Binder design review: a minibinder against a Monosporascus heme haloperoxidase family protein

The binder covered a largely helical surface, with bordering loops, on a heme haloperoxidase family profile domain-containing protein from an unclassified Monosporascus. Nonpolar side chains mingled there with acidic and basic ones. All structures and outcomes here were computed, and no affinity was measured.

Target sequence (possibly one domain of the protein): MANHGFLPRSGRNISTDDVVAGLRKGLNVAPDISIMASKNAIALNPEQPATTFDLDFLNRHNAIEHDNSLSRADAYFGDNHSFNQTVFDEFLSVADGQVISLDDAVAALASRIDTSRRTNPEFVFDLDGSTSTTASYLAIMGDSEKGEAVREWVKYLFENERLPTELGWAPRWPPYDMNALLSLSKRVEAKLPSYLKDGHVPSFDMHASQAQIILG

Starting binder, 65 residues: MPEKLTMEEATVRLRALAEEKGVTVTDREVELVLEGFLEMYDGNAEKFENYATTFLTFVGAADDN

In silico complex, binder last:
């Protein structure tokens, strides 16, 4: 978001008002999600009590919370906060059409969980964060009711870390709100094979993962 | 004819629900989230409880850490 001028360009002292305005303008995200994301991000400020956050705080928090990320390596393998083309290529390989369907998105998530469990002895599975991450990219880069995303928009977004406006993407209507997020997240969870859901650790930091995806 | 909540009525209801759930929200957060409710749902009272409950549930979860 800061890369597009929707948030303060310094990436510092970002307030709840800044997040609400910026995500509404940039993504048409409703205030309920933006307030939650801001509260979670502010909680990461090392100088509490606080009313602002810096974007750098999100990078440190992501290192702990993003095992089985669709685009970043697990923390066990080192750099888990930078884009990883190999991880992202694996994700995209599950979807071979012009859209990423809900079934494609679930298959991609399942594949990433399996890989992390096989290769990462310290893997910590966050079911709520994983399903919310999937729901968010489907809704923002596609259609939250269908649970489908435009494959090339998702590819552009993740590979360039920029909104795919030059490919025809525009912020959706109606605004993406918490009810839409939860509804789609539940649909993702319902389609995820039961054996993958065992052993998850409920995380109070699920909201911080959503903040990083939304805030960038 | 669905009942429409004004900003004032929605504010009273949201604060009452927040108190019932033991969730702390600032005056500015209340204003921001309810501006969204009025815009998205035109104040439709039938939509209010789900919107407010969902918001407060997630804000409350963030505070419990």
């Amino acid at each position: 978001m800061a890369n597009h001028g929707f948030l303060p360009r310094s990436g510092r002292n970002i307030s709840t008002d800044d997040v609400v305005a910026g995500l509404r303008k940039g993504l048409n995200v409703a205030p309920d999600i933006s307030i939650m994301a801001s509260k979670n991000a502010i909680a990461l400020n090392p100088e509490q009590p606080a009313t602002t956050f810096d974007l750098d705080f999100l990078n440190r928090h992501n290192a702990i919370e993003h095992d089985n990320s669709l685009s970043r390596a697990d923390a066990y393998f080192g750099d888990n906060h930078s884009f990883n083309q190999t991880v992202f290529d694996e994700f995209l390989s599950v979807a071979d059409g012009q859209v990423i369907s809900l079934d494609d998105a679930v298959a991609a998530l399942a594949s990433r969980i399996d890989t992390s469990r096989r290769t990462n002895p310290e893997f910590v599975f966050d079911l709520d964060g994983s399903t919310s991450t999937t729901a968010s990219y489907l809704a923002i880069m596609g259609d939250s009711e269908k649970g489908e995303a435009v494959r090339e928009w998702v590819k552009y977004l993740f590979e360039n870390e920029r909104l795919p406006t030059e490919l025809g993407w525009a912020p959706r209507w109606p605004p993406y709100d918490m009810n839409a997020l939860l509804s789609l997240s539940k649909r993702v969870e319902a389609k995820l094979p039961s054996y993958l859901k065992d052993g998850h650790v409920p995380s109070f930091d699920m909201h911080a993962s959503q903040a990083q995806i939304i805030l960038g | 004819m669905p009942e429409k909540l004004t900003m004032e009525e929605a504010t009273v209801r949201l604060r009452a629900l927040a108190e019932e759930k033991g969730v702390t929200v600032t005056d500015r957060e209340v204003e921001l989230v309810l501006e969204g409710f009025l815009e998205m749902y035109d104040g439709n009272a039938e939509k209010f409880e789900n919107y407010a409950t969902t918001f407060l549930t997630f804000v409350g979860a963030a505070d419990d850490n």

Each mutant was made from, and compared with, the best design so far, called the reference. Residues belong to the binder unless marked as the target's.

Mutant 1. G36L and F55Y were introduced together. In helix 2, G36 grazed target P31, while F55 in helix 3 rested on target D32 and I35. Predicted binding was essentially unchanged, and neither mutation was kept. L36 met target A30, P31 and D32, and Y55 added target M178. V33 and M40 each lost a contact, which may have offset the added packing.

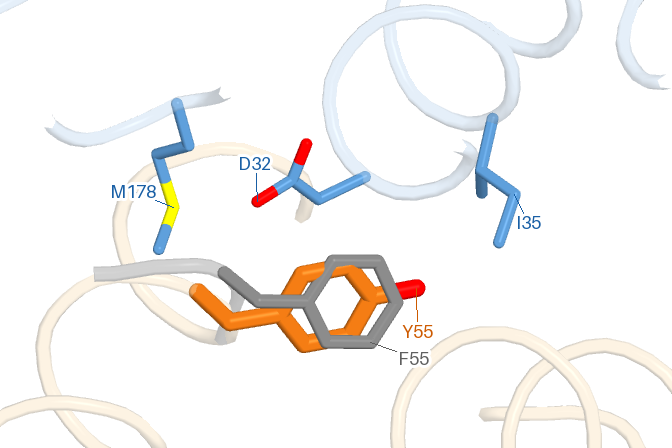
F55Y beside target D32, I35 and M178, with the old side chain gray, the new one orange and target residues blue. These views use one predicted model apiece and draw its polar contacts as dashes; the text goes by what most predictions agree on, which may be fewer bonds.

Mutant 2. This combined E29D, F58G and N65S. E29 in helix 2 touched target I35 and formed a salt bridge with target K39. F58 in helix 3 lay against target M36, M178, L182, M206 and H207, and terminal N65 had no stable partner. Predicted binding stayed about level, so the reference stood. D29 preserved the bridge, S65 remained free, and G58 only brushed the target. The contacts did not explain why losing the ring appeared to cost so little.

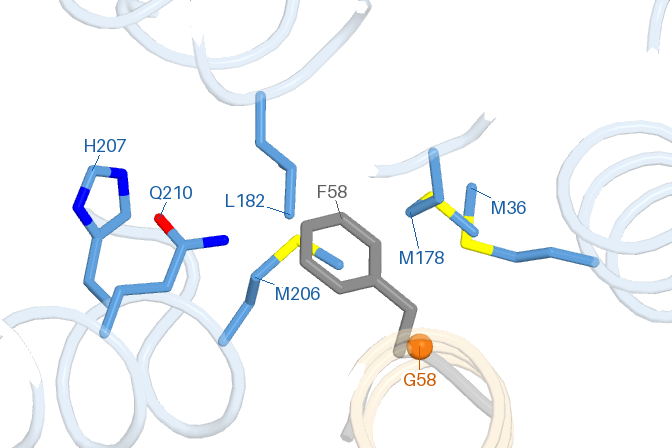
F58G with target M36, M178, L182, M206 and H207.

Mutant 3. E29R reversed the charge facing target K39, and T54I replaced a helix 3 threonine that touched target M178 and hydrogen-bonded to target N179. The result was a predicted loss, and the pair was dropped. No reliable pose emerged. Repulsion between arginine and the target lysine was a plausible cause, though neither mutation was isolated.

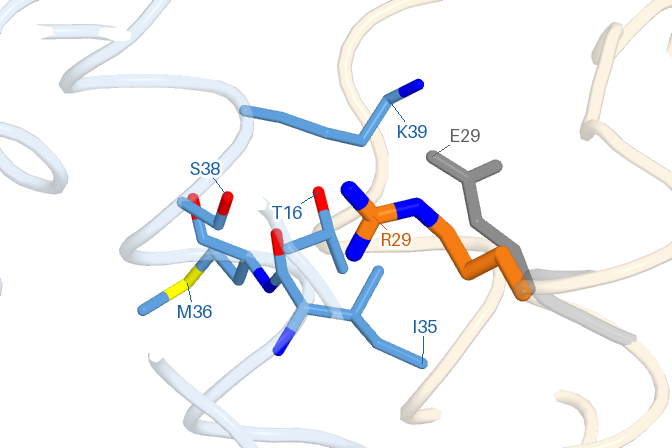
E29R, overlaid on the reference pose, near target I35, M36 and K39.

Mutant 4. T54I was paired with V59M, at a helix 3 valine that touched only target K39. This mutant was predicted to bind more tightly and became the reference. I54 stayed against target M178 and N179 without the hydrogen bond, and M59 spanned target I35, M36 and K39. A62 also reached target K39, while E29 lost its bridge. Greater nonpolar coverage probably helped, but the credit belonged to the pair.

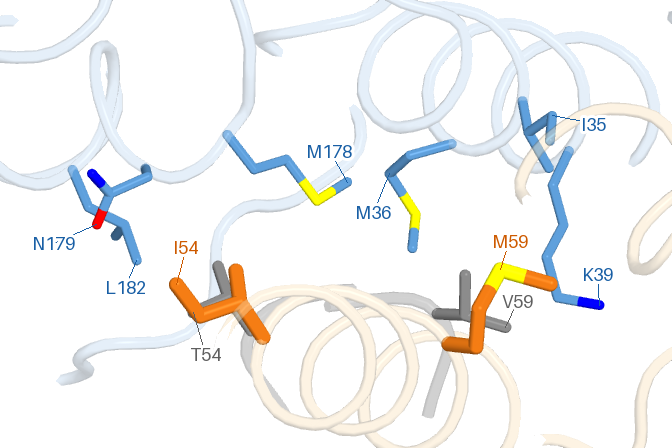
T54I and V59M among target I35, M36, K39, M178 and N179.

Mutant 5. L32P altered a helix 2 leucine resting on target V20, and A62Y enlarged a tail residue touching target M36 and K39. A large predicted loss followed, and both were discarded. P32 contacted target P31 instead, Y62 hydrogen-bonded to target N40, and D63 lost a salt bridge to target K39. Proline may have distorted the helix, although the bulky tyrosine could also have contributed.

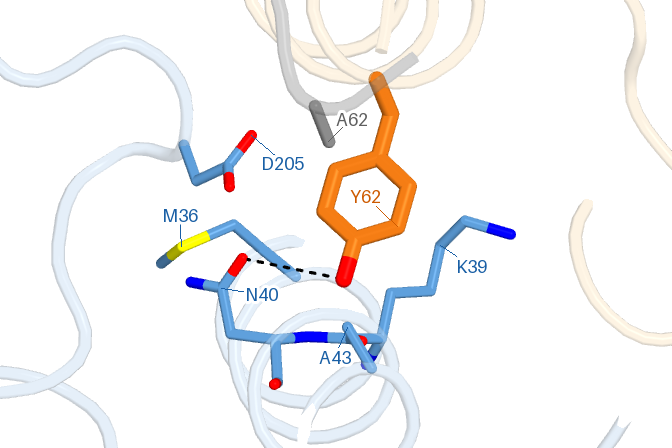
A62Y near target M36, K39, N40 and A43.

Mutant 6. R28Y alone replaced the helix 2 arginine that formed a salt bridge with target D17. Predicted binding was sharply reduced, leaving the reference in place. Y28 lay against target T16 and D17 and hydrogen-bonded to the latter's backbone. These neutral contacts apparently could not substitute for the charge pair.

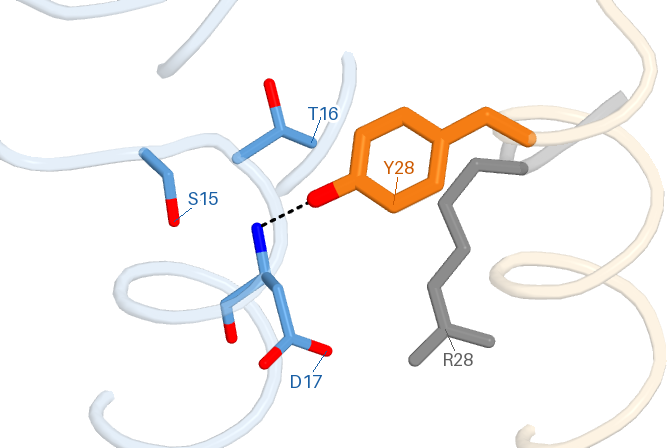
R28Y beside target S15, T16 and D17.

Mutant 7. F58M exchanged the ring lying on target M36, M178, L182 and M206 for a flexible chain. Predicted binding hardly moved, and F58 was retained. M58 kept all those partners except target M206. Together with mutant 2, this suggested a tolerant position.

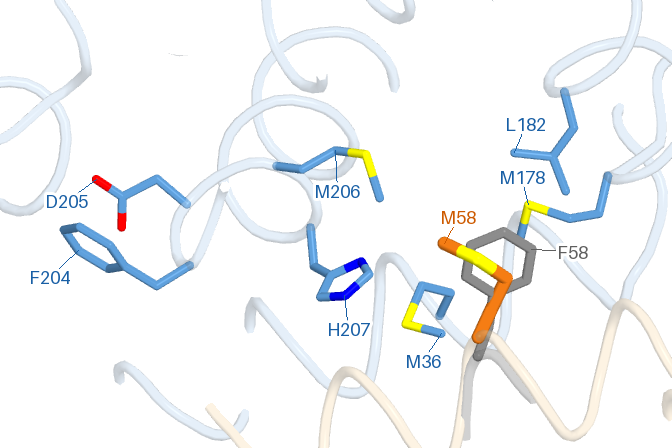
F58M with target M36, M178, L182 and M206.

Mutant 8. G36A added a methyl group where glycine had skimmed target P31. The mutant was predicted to bind more weakly and was set aside. A36 packed against that proline, but V33 lost target I35 and M40 lost target A30. Alanine perhaps shifted its neighbors while offering little in return, though the contacts gave no firm explanation.

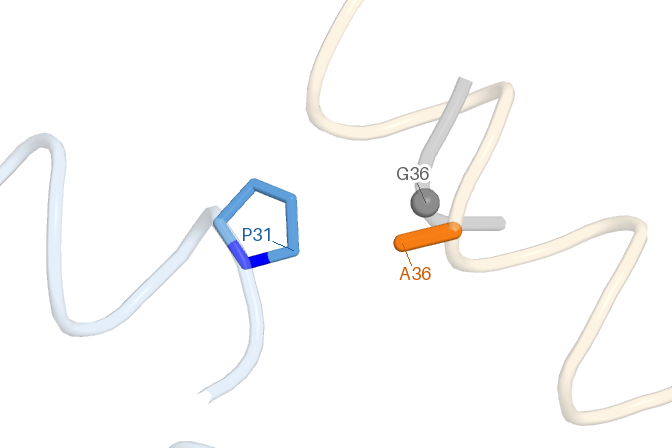
G36A next to target P31.

Mutant 9. G36Y placed an aromatic ring at the same glycine beside target P31. Predicted binding improved, making this the reference. Y36 covered target A30, P31 and P175 and hydrogen-bonded to target D177. Y41 gained a hydrogen bond to target N179, and Y51 one to target D32. The two contacts lost with alanine disappeared here too, but tyrosine seemed to repay them by reaching the target's 175–177 loop, which neither alanine nor leucine had done.

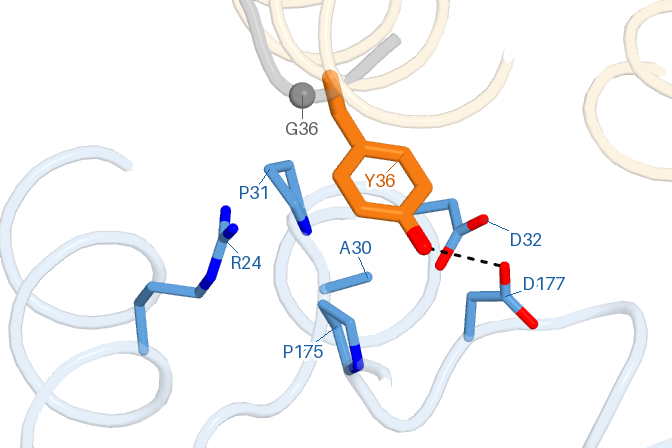
G36Y among target A30, P31, P175 and D177.

Mutant 10. V33A shortened a helix 2 valine touching target D32, and N65Q lengthened a residue that now hydrogen-bonded to the backbone of target F204. Together they gave a predicted loss and were not kept. A33 only grazed target I35, and Q65 touched target F204 without the bond. Y41 lost its bond to target D177, and Y51 left target D32, so the smaller residue 33 may have loosened the surrounding interface.

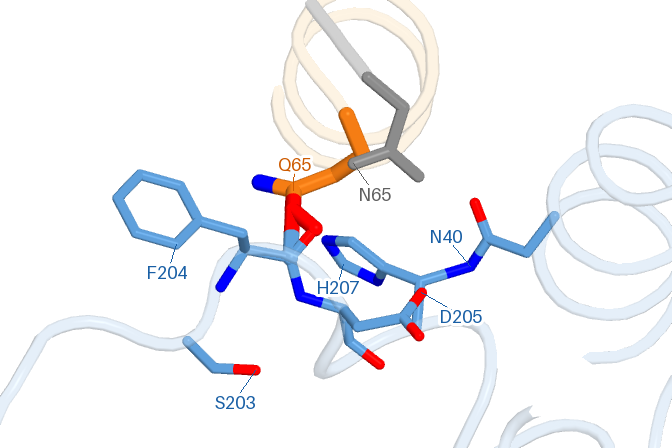
N65Q near target N40, F204 and D205.

Mutant 11. R28N, Y51K and A62T were combined. R28 had paired with target D17, Y51 in helix 3 had hydrogen-bonded to target D32, and A62 had touched target K39. Predicted binding fell steeply, and the reference stood. N28 made only a neutral hydrogen bond to target D17, K51 turned to target N179, and T62 bonded to target N40. The missing salt bridge echoed mutant 6, although the other mutations may have shared the cost.

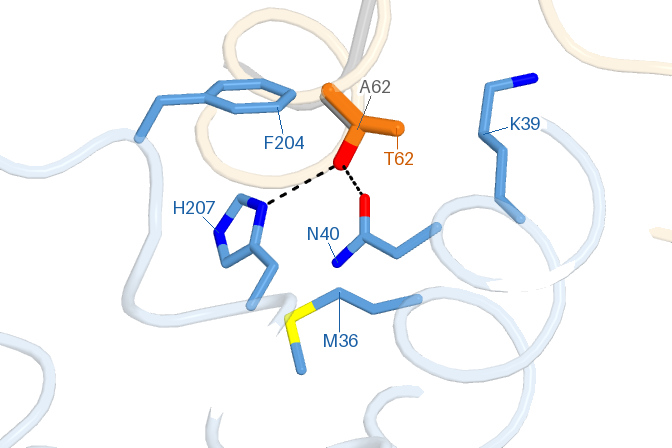
A62T with target M36, K39 and N40.

Mutant 12. The mutations were E39L, N50S and N65R. E39 in helix 2 had formed a salt bridge with target R24, N50 had brushed target N179, and N65 had bonded to target F204. There was no clear predicted gain or loss, and none was adopted. L39 and S50 had no lasting partners, and R65 skimmed target N40 and D205. These peripheral polar contacts therefore looked dispensable.

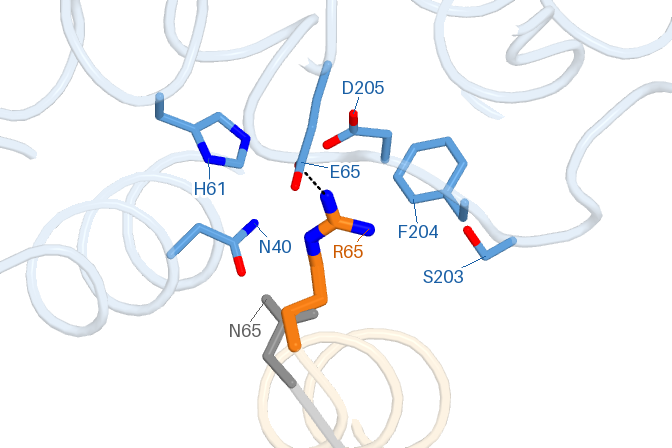
N65R near target N40, F204 and D205.

Mutant 13. Y36E, F58L and D64E changed the tyrosine bonded to target D177, the ring on target M36, M178 and L182, and a tail residue without steady contacts. The mutant was predicted to bind far more weakly and was dropped. E36 paired with target R24 as E39 lost that bridge, but no longer reached target P175 or D177. Y41 lost both hydrogen bonds, L58 lost target M36, and E64 stayed free. Given the earlier tolerance at 58, trading tyrosine for an acid near target D177 was the likeliest cause.

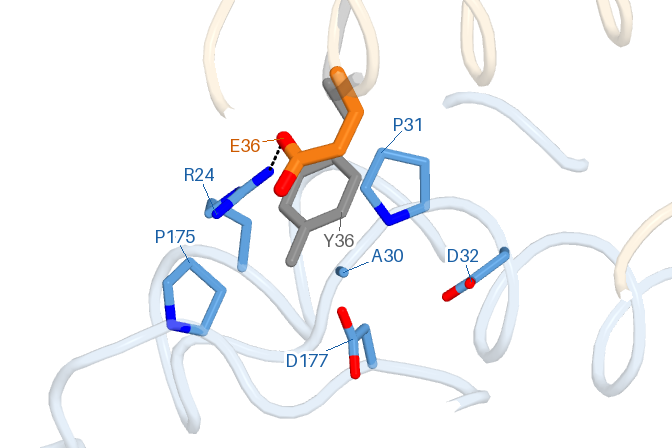
Y36E among target R24, P31, P175 and D177.

Mutant 14. M40Y, F55Y and D63I came together. M40 in helix 2 had rested on target W173 and P175, F55 on target D32, I35 and M178, and D63 had paired with target K39. The outcome was a predicted gain, and all three were carried forward. Y40 covered target W173, P174 and P175, Y55 kept target D32 and M178, and I63 met target A43, while E29 regained the bridge to target K39. Aromatic rings generally pack well on prolines, which may have helped, but no mutation was isolated.

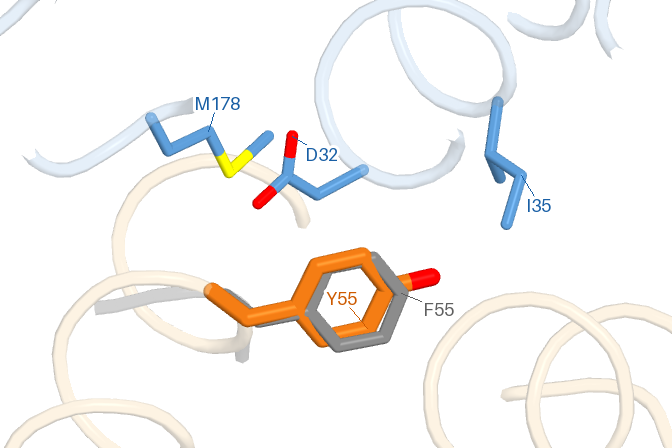
F55Y beside target D32, I35 and M178.

Mutant 15. L32M, Y55E and M59E replaced the leucine on target V20, the tyrosine on target D32 and M178, and the methionine on target I35, M36 and K39. Predicted binding was greatly reduced, and the mutations were discarded. The mutant had no dependable pose. Putting two acids against largely nonpolar surface, one beside target D32, was probably costly, though L32M could not be cleared.

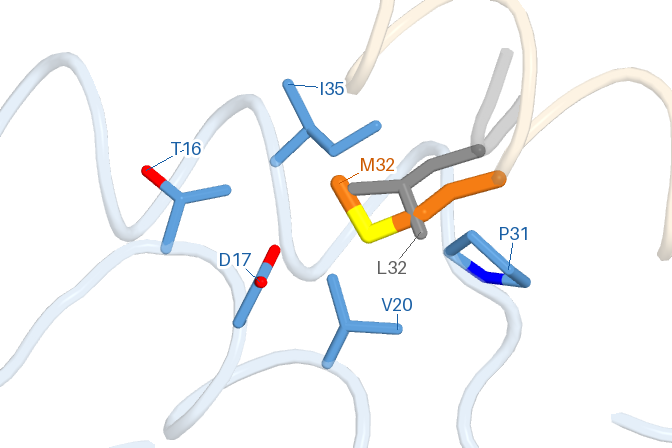
L32M, with target D17, V20, P31 and I35.

The best design was mutant 14, carrying G36Y, M40Y, T54I, F55Y, V59M and D63I. It had a confidently modelled interface and was predicted to bind far more tightly than the starting binder.

Final sequence: MPEKLTMEEATVRLRALAEEKGVTVTDREVELVLEYFLEYYDGNAEKFENYATIYLTFMGAAIDN

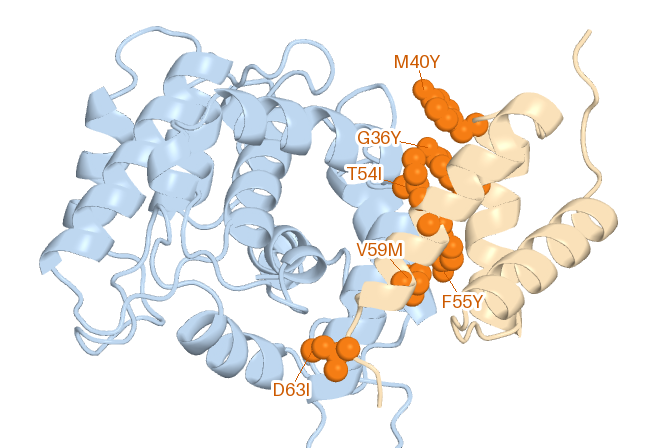
The final complex, with the target pale blue, the binder pale orange and side chains that differ from the start as orange spheres.

The predictions favored, most clearly, arginine at binder position 28 opposite target D17, and tyrosine at 36, reaching from target P31 to P175 and D177. With less direct evidence, they favored Y40 on the target's W173–P175 loop, and Y41 and Y51 hydrogen-bonding to target D177, N179 and D32. Nonpolar or aromatic side chains suited 32, 33, 54, 55, 59 and 63, around target V20, I35, M36, A43 and M178, and an acid suited 29 beside target K39. Positions 39, 50, 58 and 65 appeared tolerant. The changes to avoid were loss of the arginine at 28 and alanine at 36 and, judging from combined mutations, arginine at 29, proline at 32, alanine at 33 and acids at 36, 55 or 59.